Side-chain swaps in an antibody Fv modelled against holo-[acyl-carrier-protein] synthase

The target was holo-[acyl-carrier-protein] synthase from Agrobacterium fabrum.

Target sequence (residues cited without a prefix): MIIGLGSDLIDIRRVEKSIERFGERFTHRCFTDIERAKSDGRKNRAASYAKRFAAKEACSKALGTGLANGVFWKDMGVVNLPGGKPTMILTNGAGARLAAMLPAGHRANIHLTITDDFPYAQAFVIIEALPVNG

Starting Fv (heavy chain H: and light chain L:, each numbered sequentially): VH: QVQLQQSGAELVKPGASVKLSCKASGYIFHLDDIQWVKQRPGQGLEWIGEILPQYSLTNYNQKFKGKATLTVDTSSSTAYMQLSSLTSEDSAVYYCANKGLDSTYWGQGTTLTVSS VL: DVVMTQTPLSLPVSLGDQASISCRSSQSLLYSDGNNKLHWYLQKPGQSPKLLIYKASNRQSGVPDRFSGSGSGTDFTLKISRVEAEDLGVYFCSQDLRGTSTFGGGTKLEIK

Modelled complex:
């Protein structure tokens, strides 16, 4: 069953400006090591960061907290599954919030899609609760 | 309409500290940088520094490190600049400005006078 | 530090004249996105600065088309095709290429 939904639309140029003005202080504050390694290797570096930024915002909305109540930027990391499909790993306060949303006997399944069409980047997150025995 | 409303004129003694405010409205406060600029009477503009409210990330002109401290209160959409160890050289008009992608909007300025 | 040098310091004109103000930076202001991080402001007497031109050549909304900006890299020019009384004041260029900003020394546009 669906237990959370969130979306976010962001202007890539705002993320690029933050990178331009603040550099690694911005990227290290907001992004995991995996996200930085992925984005820093891309031709369109700013778009890659912006999609991941939008994913974190969308995820925080799906959790129902926003970036508040112990849910921080680096607690929500975009990763790729085998074959390249994106998803999210939640740790610390974001992980604890996700666990609190699950009905007894359920596990979380996080669906993420990200896209960009300059100047915008967009993400959608669906959090699904699945029976552990099903 | 983007608007930046700065705090009123200040008269302070040498060696004191002062905290100037810049209240923003008409845009999403956390998305744009706020910069601070000094202008002494009859003189040009001098960049002090900037703050990105969403992350409390700052950049300072090296000349103002230790003199100026930039902070924000996102719940009130207000930026602050604290100036410490005031001298007569700190007497100036201080501006805040919102820096969007393709725009810059300025506050009205706050006059600071440091006098014994 | 990026040093911004404006010339002239004072520019006396008659109304209706063309005016030209130069701004030179000690480093290239061209960023990897193809934009020059160079901006022009006007400060009228007793007022706050106002943005005229952003990214070397783009007029801010509401700025008359008699103002134009040009240049790239280290050399930039602001032109006013026909000076009007409302154009009088001090013009500043500025850069914000990376983690700092720097203003030029200003050019006072005044009546002869």
């Amino acid at each position: 069953m669906i237990i959370g939904l969130g979306s976010d639309l962001i202007d890539i140029r705002r993320v690029e400006k933050s990178i331009e003005r603040f550099g690694e202080r911005f990227t290290h504050r907001c992004f995991t090591d995996i996200e930085r390694a992925k984005s820093d290797g891309r031709k369109n570096r700013a778009a890659s960061y912006a999609k991941r930024f939008a994913a974190k915002e969308a995820c925080s909305k799906a959790l129902g907290t926003g970036l508040a109540n112990g849910v921080f930027w680096k607690d929500m990391g975009v990763v790729n599954l085998p074959g390249g499909k994106p998803t999210m790993i939640l740790t610390n306060g974001a992980g604890a919030r996700l666990a609190a949303m699950l009905p007894a006997g359920h596990r979380a399944n996080i669906h993420l899609t990200i896209t960009d069409d300059f100047p915008y980047a967009q993400a959608f997150v669906i959090i699904e609760a699945l029976p552990v025995n099903g | 309409q983007v608007q930046l409303q700065q705090s009123g004129a200040e008269l302070v003694k040498p060696g004191a500290s002062v905290k100037l405010s810049c209240k923003a409205s008409g845009y999403i406060f956390h998305l744009d940088d706020i910069q601070w600029v000094k202008q002494r009477p009859g003189q040009g503009l001098e960049w002090i520094g900037e703050i990105l409210p969403q992350y409390s990330l700052t950049n300072y002109n090296q000349k103002f490190k230790g003199k100026a401290t930039l902070t924000v209160d996102t719940s009130s959409s207000t930026a602050y600049m604290q100036l410490s160890s005031l001298t007569s050289e700190d007497s100036a008009v201080y501006y805040c400005a919102n820096k969007g992608l393709d725009s810059t909007y300025w506050g009205q300025g706050t006059t600071l006078t440091v006098s014994s | 530090d990026v040093v911004m040098t404006q010339t002239p310091l004072s520019l006396p004109v008659s109304l209706g004249d063309q005016a030209s103000i130069s701004c030179r930076s000690s480093q290239s202001l061209l960023y990897s996105d193809g934009n020059n991080k160079l901006h022009w402001y006007l400060q009228k007497p007793g007022q706050s600065p106002k943005l005229l031109i952003y990214k070397a050549s783009n007029r801010q909304s509401g700025v008359p088309d008699r103002f134009s900006g040009s240049g790239s890299g280290t050399d930039f020019t602001l032109k006013i095709s026909r000076v009007e009384a409302e154009d009088l004041g001090v013009y500043f260029c500025s850069q914000d290429l990376r983690g700092t900003s720097t203003f030029g020394g200003g050019t006072k546009l005044e009546i002869k």

All structures, and every judgement of whether a swap helped, hurt or preserved binding, were computed rather than measured.

Step 1, L:K37R, left predicted affinity about the same, and the starting Fv remained the working design. L:Lys37 in CDR-L1 formed a salt bridge with Glu20, and arginine kept it, suggesting that either long, positive side chain could serve this carboxylate.

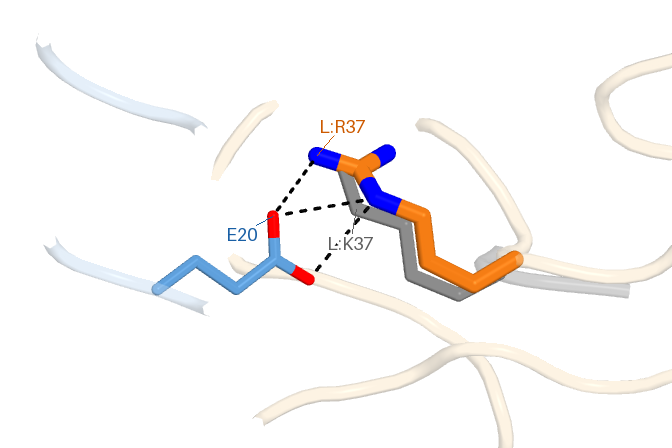
L:K37R beside Glu20, with the old side chain in gray, the new one in orange and the target in blue. The close-ups each come from a single predicted structure, whose polar contacts are dashed; the text goes by what most predictions agree on, which may be fewer bonds.

Step 2, H:N59M, was predicted to weaken binding and was dropped. H:Asn59 in CDR-H2 rested against Phe22 and hydrogen-bonded to Arg25 and the backbone of Arg21. Methionine lay against Arg21 and Phe22 but made neither bond. Nearby, H:Glu50 lost contact with Phe22, and H:Lys99 came close to the like-charged Arg21. Nonpolar contact was apparently a poor substitute for the amide's hydrogen bonds.

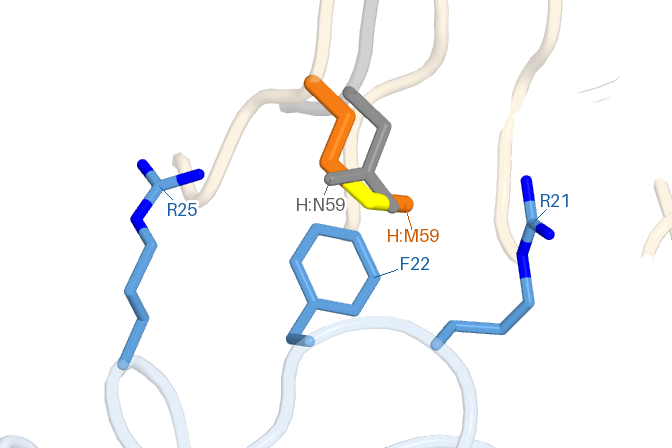
H:N59M with Arg21, Phe22 and Arg25.

In step 3, H:L57Y gave a much lower predicted affinity and was discarded. H:Leu57 in CDR-H2 nestled among Phe22, Arg25, Phe26 and Arg29. Tyrosine kept these neighbours and added a hydrogen bond to Arg25, so the contacts did not explain the loss. The larger, rigid ring may have fitted the space less well.

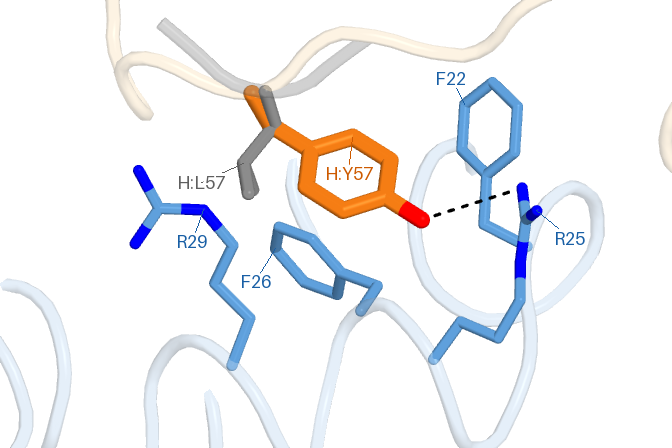
H:L57Y among Phe22, Arg25, Phe26 and Arg29, with the old binder overlaid on the new pose.

Step 4, H:S56R, made little difference to predicted binding and was not kept. H:Ser56 in CDR-H2 only grazed Arg29, and arginine found no lasting partner, consistent with a side chain at the margin of the interface.

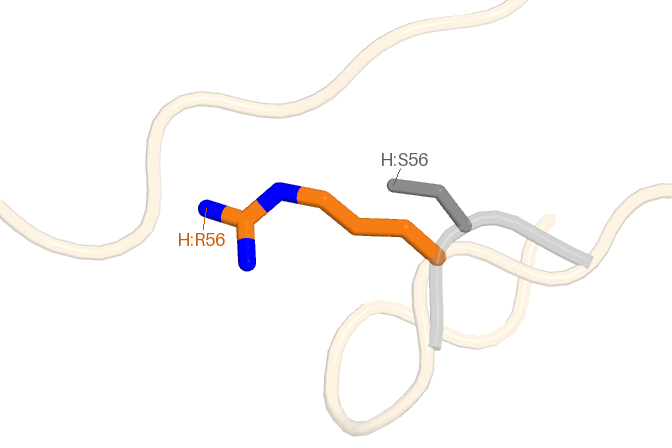
H:S56R, with no target residue near enough to be drawn.

With L:R98N in step 5, predicted affinity was essentially unchanged, and the working design stood. The backbone hydrogen bond at this CDR-L3 position moved from Arg21 to Glu20, while L:Lys37 lost its salt bridge to Glu20. These changes may have offset one another.

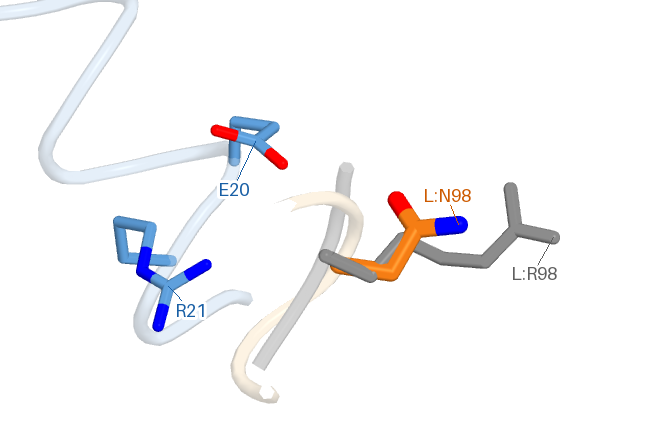
L:R98N next to Glu20 and Arg21.

Step 6, H:L101M + L:S101F, lowered predicted affinity and was set aside. In CDR-H3, methionine lay against Arg13 and Arg14 as leucine had, and in CDR-L3, phenylalanine brushed Arg21 as lightly as serine had. Elsewhere, gains included a salt bridge between H:Asp33 and Arg21, but H:Tyr55 lost contact with Phe53. That aromatic contact may have mattered, although neither swap could be blamed individually.

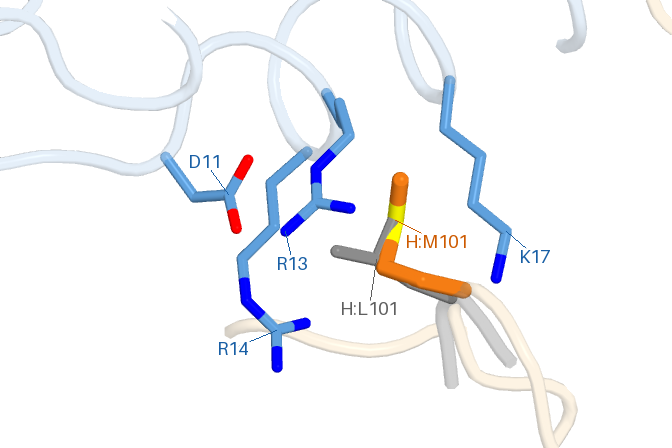
H:L101M with Asp11, Arg13, Arg14 and Lys17.

Step 7, H:L31K + H:Q54W, was predicted to leave binding much as it was, and neither swap was retained. In CDR-H1, lysine preserved the backbone hydrogen bond to Arg14 but gave up leucine's packing against it. In CDR-H2, glutamine had only skimmed Phe53, Glu57 and Trp73, whereas tryptophan settled against Leu67 and Trp73. Packing gained in one loop possibly balanced packing lost in the other.

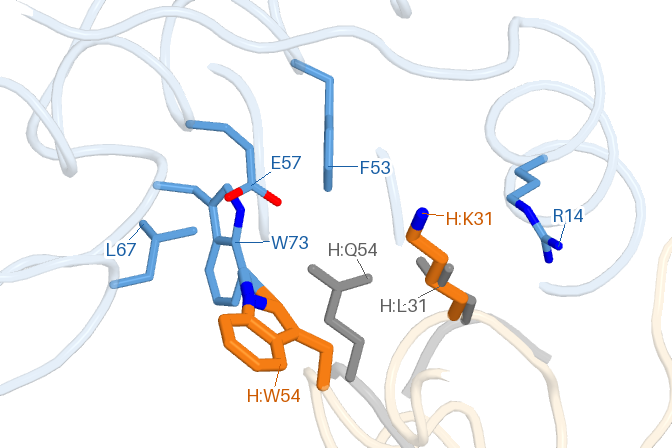
H:L31K + H:Q54W with Arg14, Phe53, Glu57, Leu67 and Trp73.

In step 8, H:L57V + L:T100I was predicted to weaken binding and was dropped. Valine still reached Phe22 and Arg25 but no longer Phe26 or Arg29. In CDR-L3, isoleucine lost threonine's backbone hydrogen bond to Arg21. H:Asn59 and L:Arg98 also lost their bonds to Arg21, and new contacts, including H:Leu52 with Phe26, apparently did not compensate. Together with step 3, this suggested that leucine's size suited position H:57, though the light-chain swap could also have caused the loss.

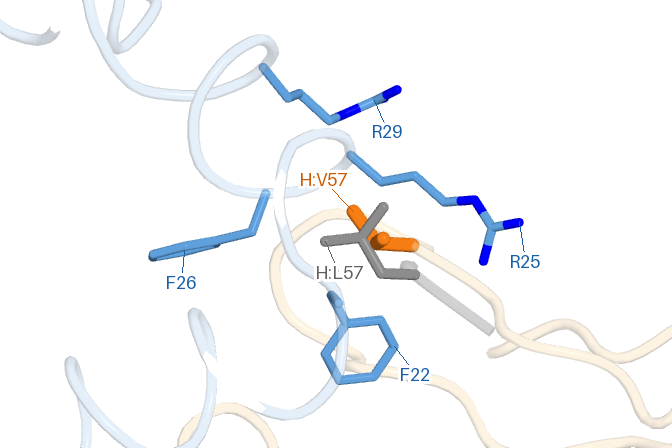
H:L57V with Phe22, Arg25, Phe26 and Arg29.

Step 9, L:K37T, sharply lowered predicted affinity and was discarded. The variant could not be placed reliably on the target, so its contacts were unknown. Threonine is short and uncharged and cannot reproduce the Glu20 salt bridge made by lysine or arginine. That bridge had vanished without penalty in step 5, however, so its loss was probably not the whole explanation.

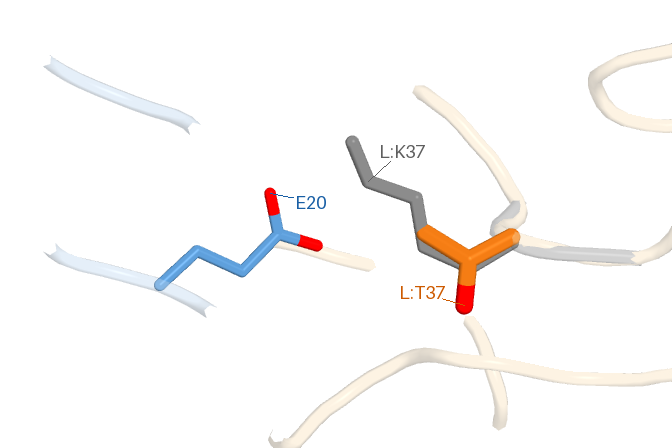
L:K37T near Glu20, with the variant overlaid on the earlier design's pose.

Step 10, H:S56N + L:R98G, was predicted to strengthen binding, and this variant became the working design. H:Asn56 made a backbone hydrogen bond to Arg29, which serine had scarcely reached. L:Gly98 kept the backbone bond to Arg21 and added one to Glu20, and H:Asp102 gained a salt bridge with Arg13. Glycine's conformational freedom may have let CDR-L3 fit the target helix more closely, but neither swap was tested alone.

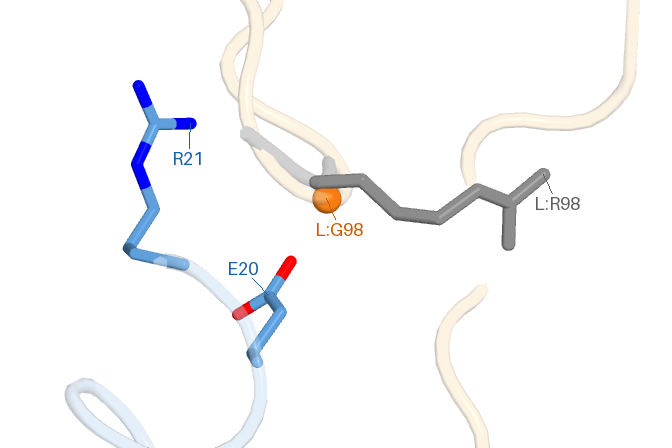
L:R98G next to Glu20 and Arg21.

In step 11, H:D33W was predicted to weaken binding greatly and was not kept. H:Asp33 in CDR-H1 had made only glancing contact with Lys17, Arg21 and Phe22. Tryptophan pressed against Arg21 and Phe22, but the Fv shifted on the target. The backbone hydrogen bonds from H:Leu31 to Arg14 and from H:Lys99 to Lys17 disappeared, as did the H:Asp102 salt bridge. The bulky indole seemed to fit only by displacing the surrounding interface.

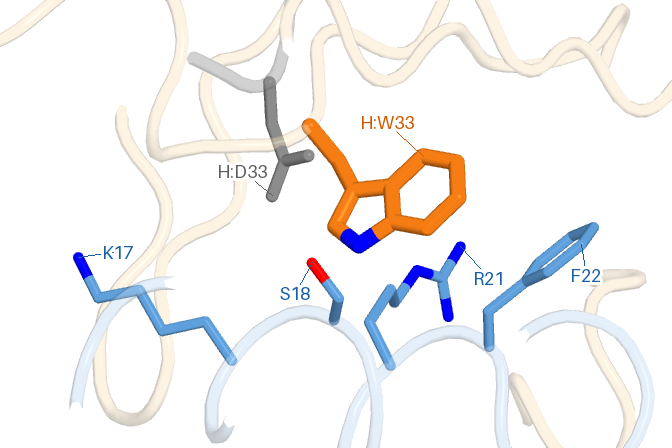
H:D33W with Lys17, Ser18, Arg21 and Phe22.

Step 12, H:Y55F, gave a higher predicted affinity and was added to the working design. H:Tyr55 in CDR-H2 sat among Phe26, Cys30, Phe53 and Trp73, with a backbone hydrogen bond to Arg29. Phenylalanine kept all of this and also packed against Arg29. In CDR-H1, H:Phe29 now met Arg14 and H:Leu31 met Val15 and Phe53, although the H:Leu31 hydrogen bond and the H:Asp102 salt bridge were lost. Burying a hydroxyl without a partner is costly, so this largely nonpolar pocket probably preferred the plain ring.

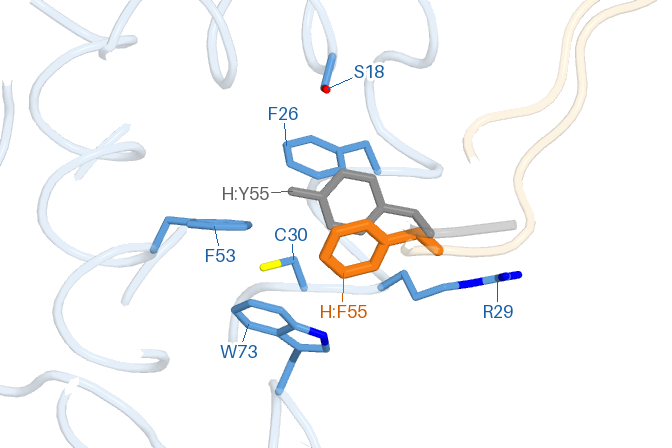
H:Y55F among Ser18, Phe26, Arg29, Cys30, Phe53 and Trp73.

After H:D33Y + H:N56W in step 13, predicted affinity was about level, and the working design stood. Tyrosine leaned on Lys17 and Arg21, which aspartate had hardly touched. Tryptophan made a backbone hydrogen bond to Arg29, which H:Asn56 by then only grazed, and H:Lys99 lost its bond to Lys17. Position H:33 thus appeared to tolerate a ring smaller than tryptophan's, at least in this combination.

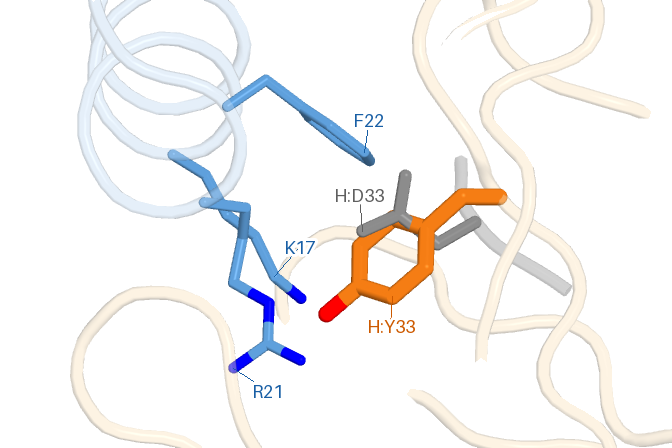
H:D33Y with Lys17, Arg21 and Phe22.

Step 14, H:F29L + H:L52I, was predicted to weaken binding and was set aside. Leucine at H:29 did not maintain phenylalanine's contact with Arg14, while isoleucine at H:52 in CDR-H2 still met Phe22. H:Phe55 also stopped packing against Arg29. Looser packing was a plausible cause, but the effects of the swaps could not be separated.

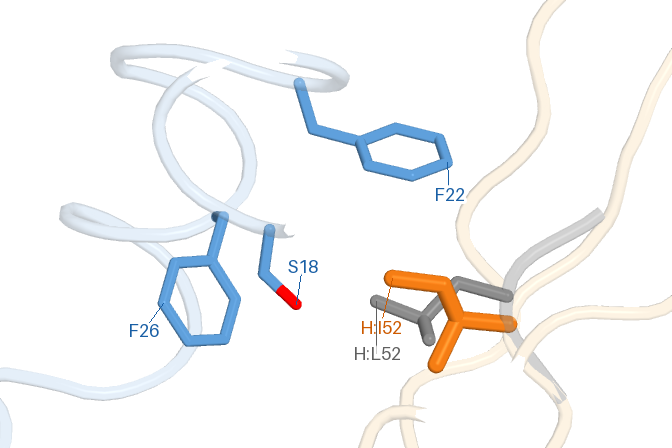
H:L52I with Ser18, Phe22 and Phe26.

In step 15, H:L101N + L:Y31H reduced predicted affinity and was dropped. H:Leu101 had spanned Asp11, Arg13 and Arg14, whereas asparagine reached only Arg13. In CDR-L1, L:Tyr31 had covered Glu16 and Glu20, whereas histidine covered only Glu20. The H:Asp102 salt bridge returned and L:Ser101 hydrogen-bonded to Arg21, apparently without making up the difference. Charged residues also offer aliphatic surface, and either swap may have hurt by covering less of it.

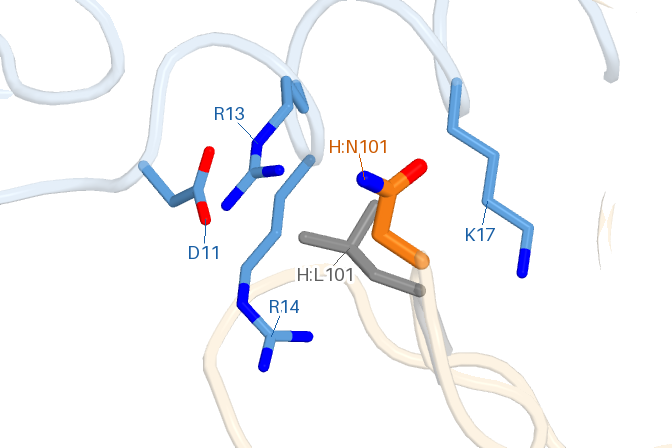
H:L101N with Asp11, Arg13, Arg14 and Lys17.

Step 16, H:F29Q + L:D96E, had no clear effect on predicted binding and was not retained. Glutamine kept the Arg14 contact that leucine had lost in step 14, hinting that position H:29 did not need a ring. In CDR-L3, glutamate preserved aspartate's backbone hydrogen bond to Arg21 and added packing there, perhaps offsetting the loss of contact between H:Leu101 and Arg14.

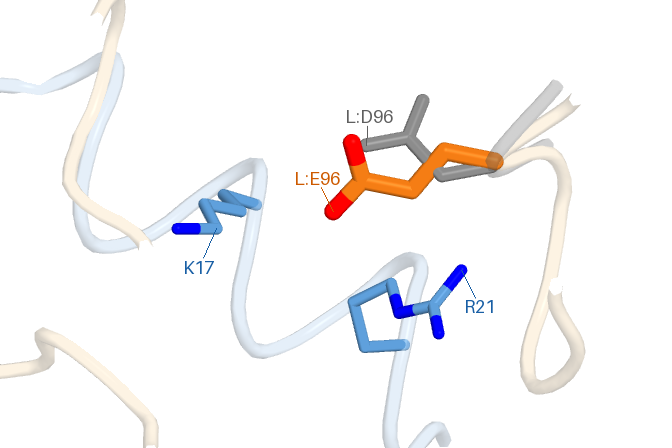
L:D96E beside Lys17 and Arg21.

The best design overall was that of step 12, carrying H:Y55F + H:S56N + L:R98G. Its predicted affinity was much higher than that of the starting Fv, and its interface was modelled with confidence.

Final Fv: VH: QVQLQQSGAELVKPGASVKLSCKASGYIFHLDDIQWVKQRPGQGLEWIGEILPQFNLTNYNQKFKGKATLTVDTSSSTAYMQLSSLTSEDSAVYYCANKGLDSTYWGQGTTLTVSS VL: DVVMTQTPLSLPVSLGDQASISCRSSQSLLYSDGNNKLHWYLQKPGQSPKLLIYKASNRQSGVPDRFSGSGSGTDFTLKISRVEAEDLGVYFCSQDLGGTSTFGGGTKLEIK

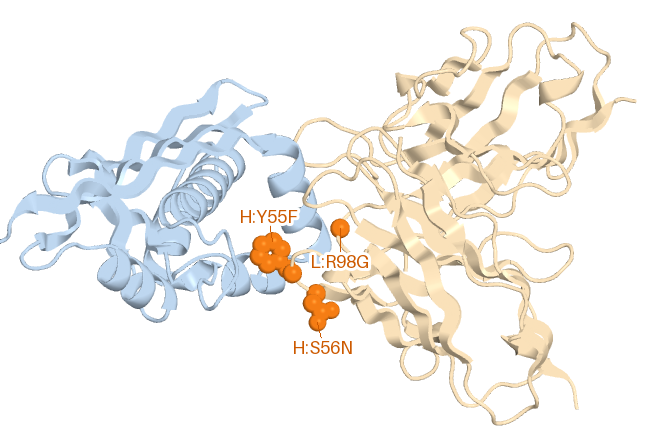
The whole final complex, with the target in pale blue, the binder in pale orange and the side chains that differ from the start as orange spheres.

Overall, the predictions favored a nonpolar core in CDR-H2: phenylalanine at H:55 in the pocket lined by Phe26, Cys30, Phe53 and Trp73, and leucines at H:52 and H:57 against Phe22. Beside this core they favored a hydrogen-bonding amide at H:59 and a long, positive side chain at L:37 facing Glu20. Paired swaps gave more tentative support to leucine at H:101, tyrosine at L:31 and a side chain at H:29 able to reach Arg14. Asparagine at H:56 was favored together with glycine at L:98, whose backbone bonded to Glu20 and Arg21. Salt bridges from H:Asp32 to Arg14 and from H:Glu50 to Arg21 were present in both the starting and final designs but were not tested directly.

The predictions weighed most heavily against tyrosine at H:57, tryptophan at H:33 and threonine at L:37, and also against trading the H:59 amide for methionine. Added bulk brought no predicted gain even where it added contacts, and the target appeared to reward side chains that fitted without disturbing their neighbours.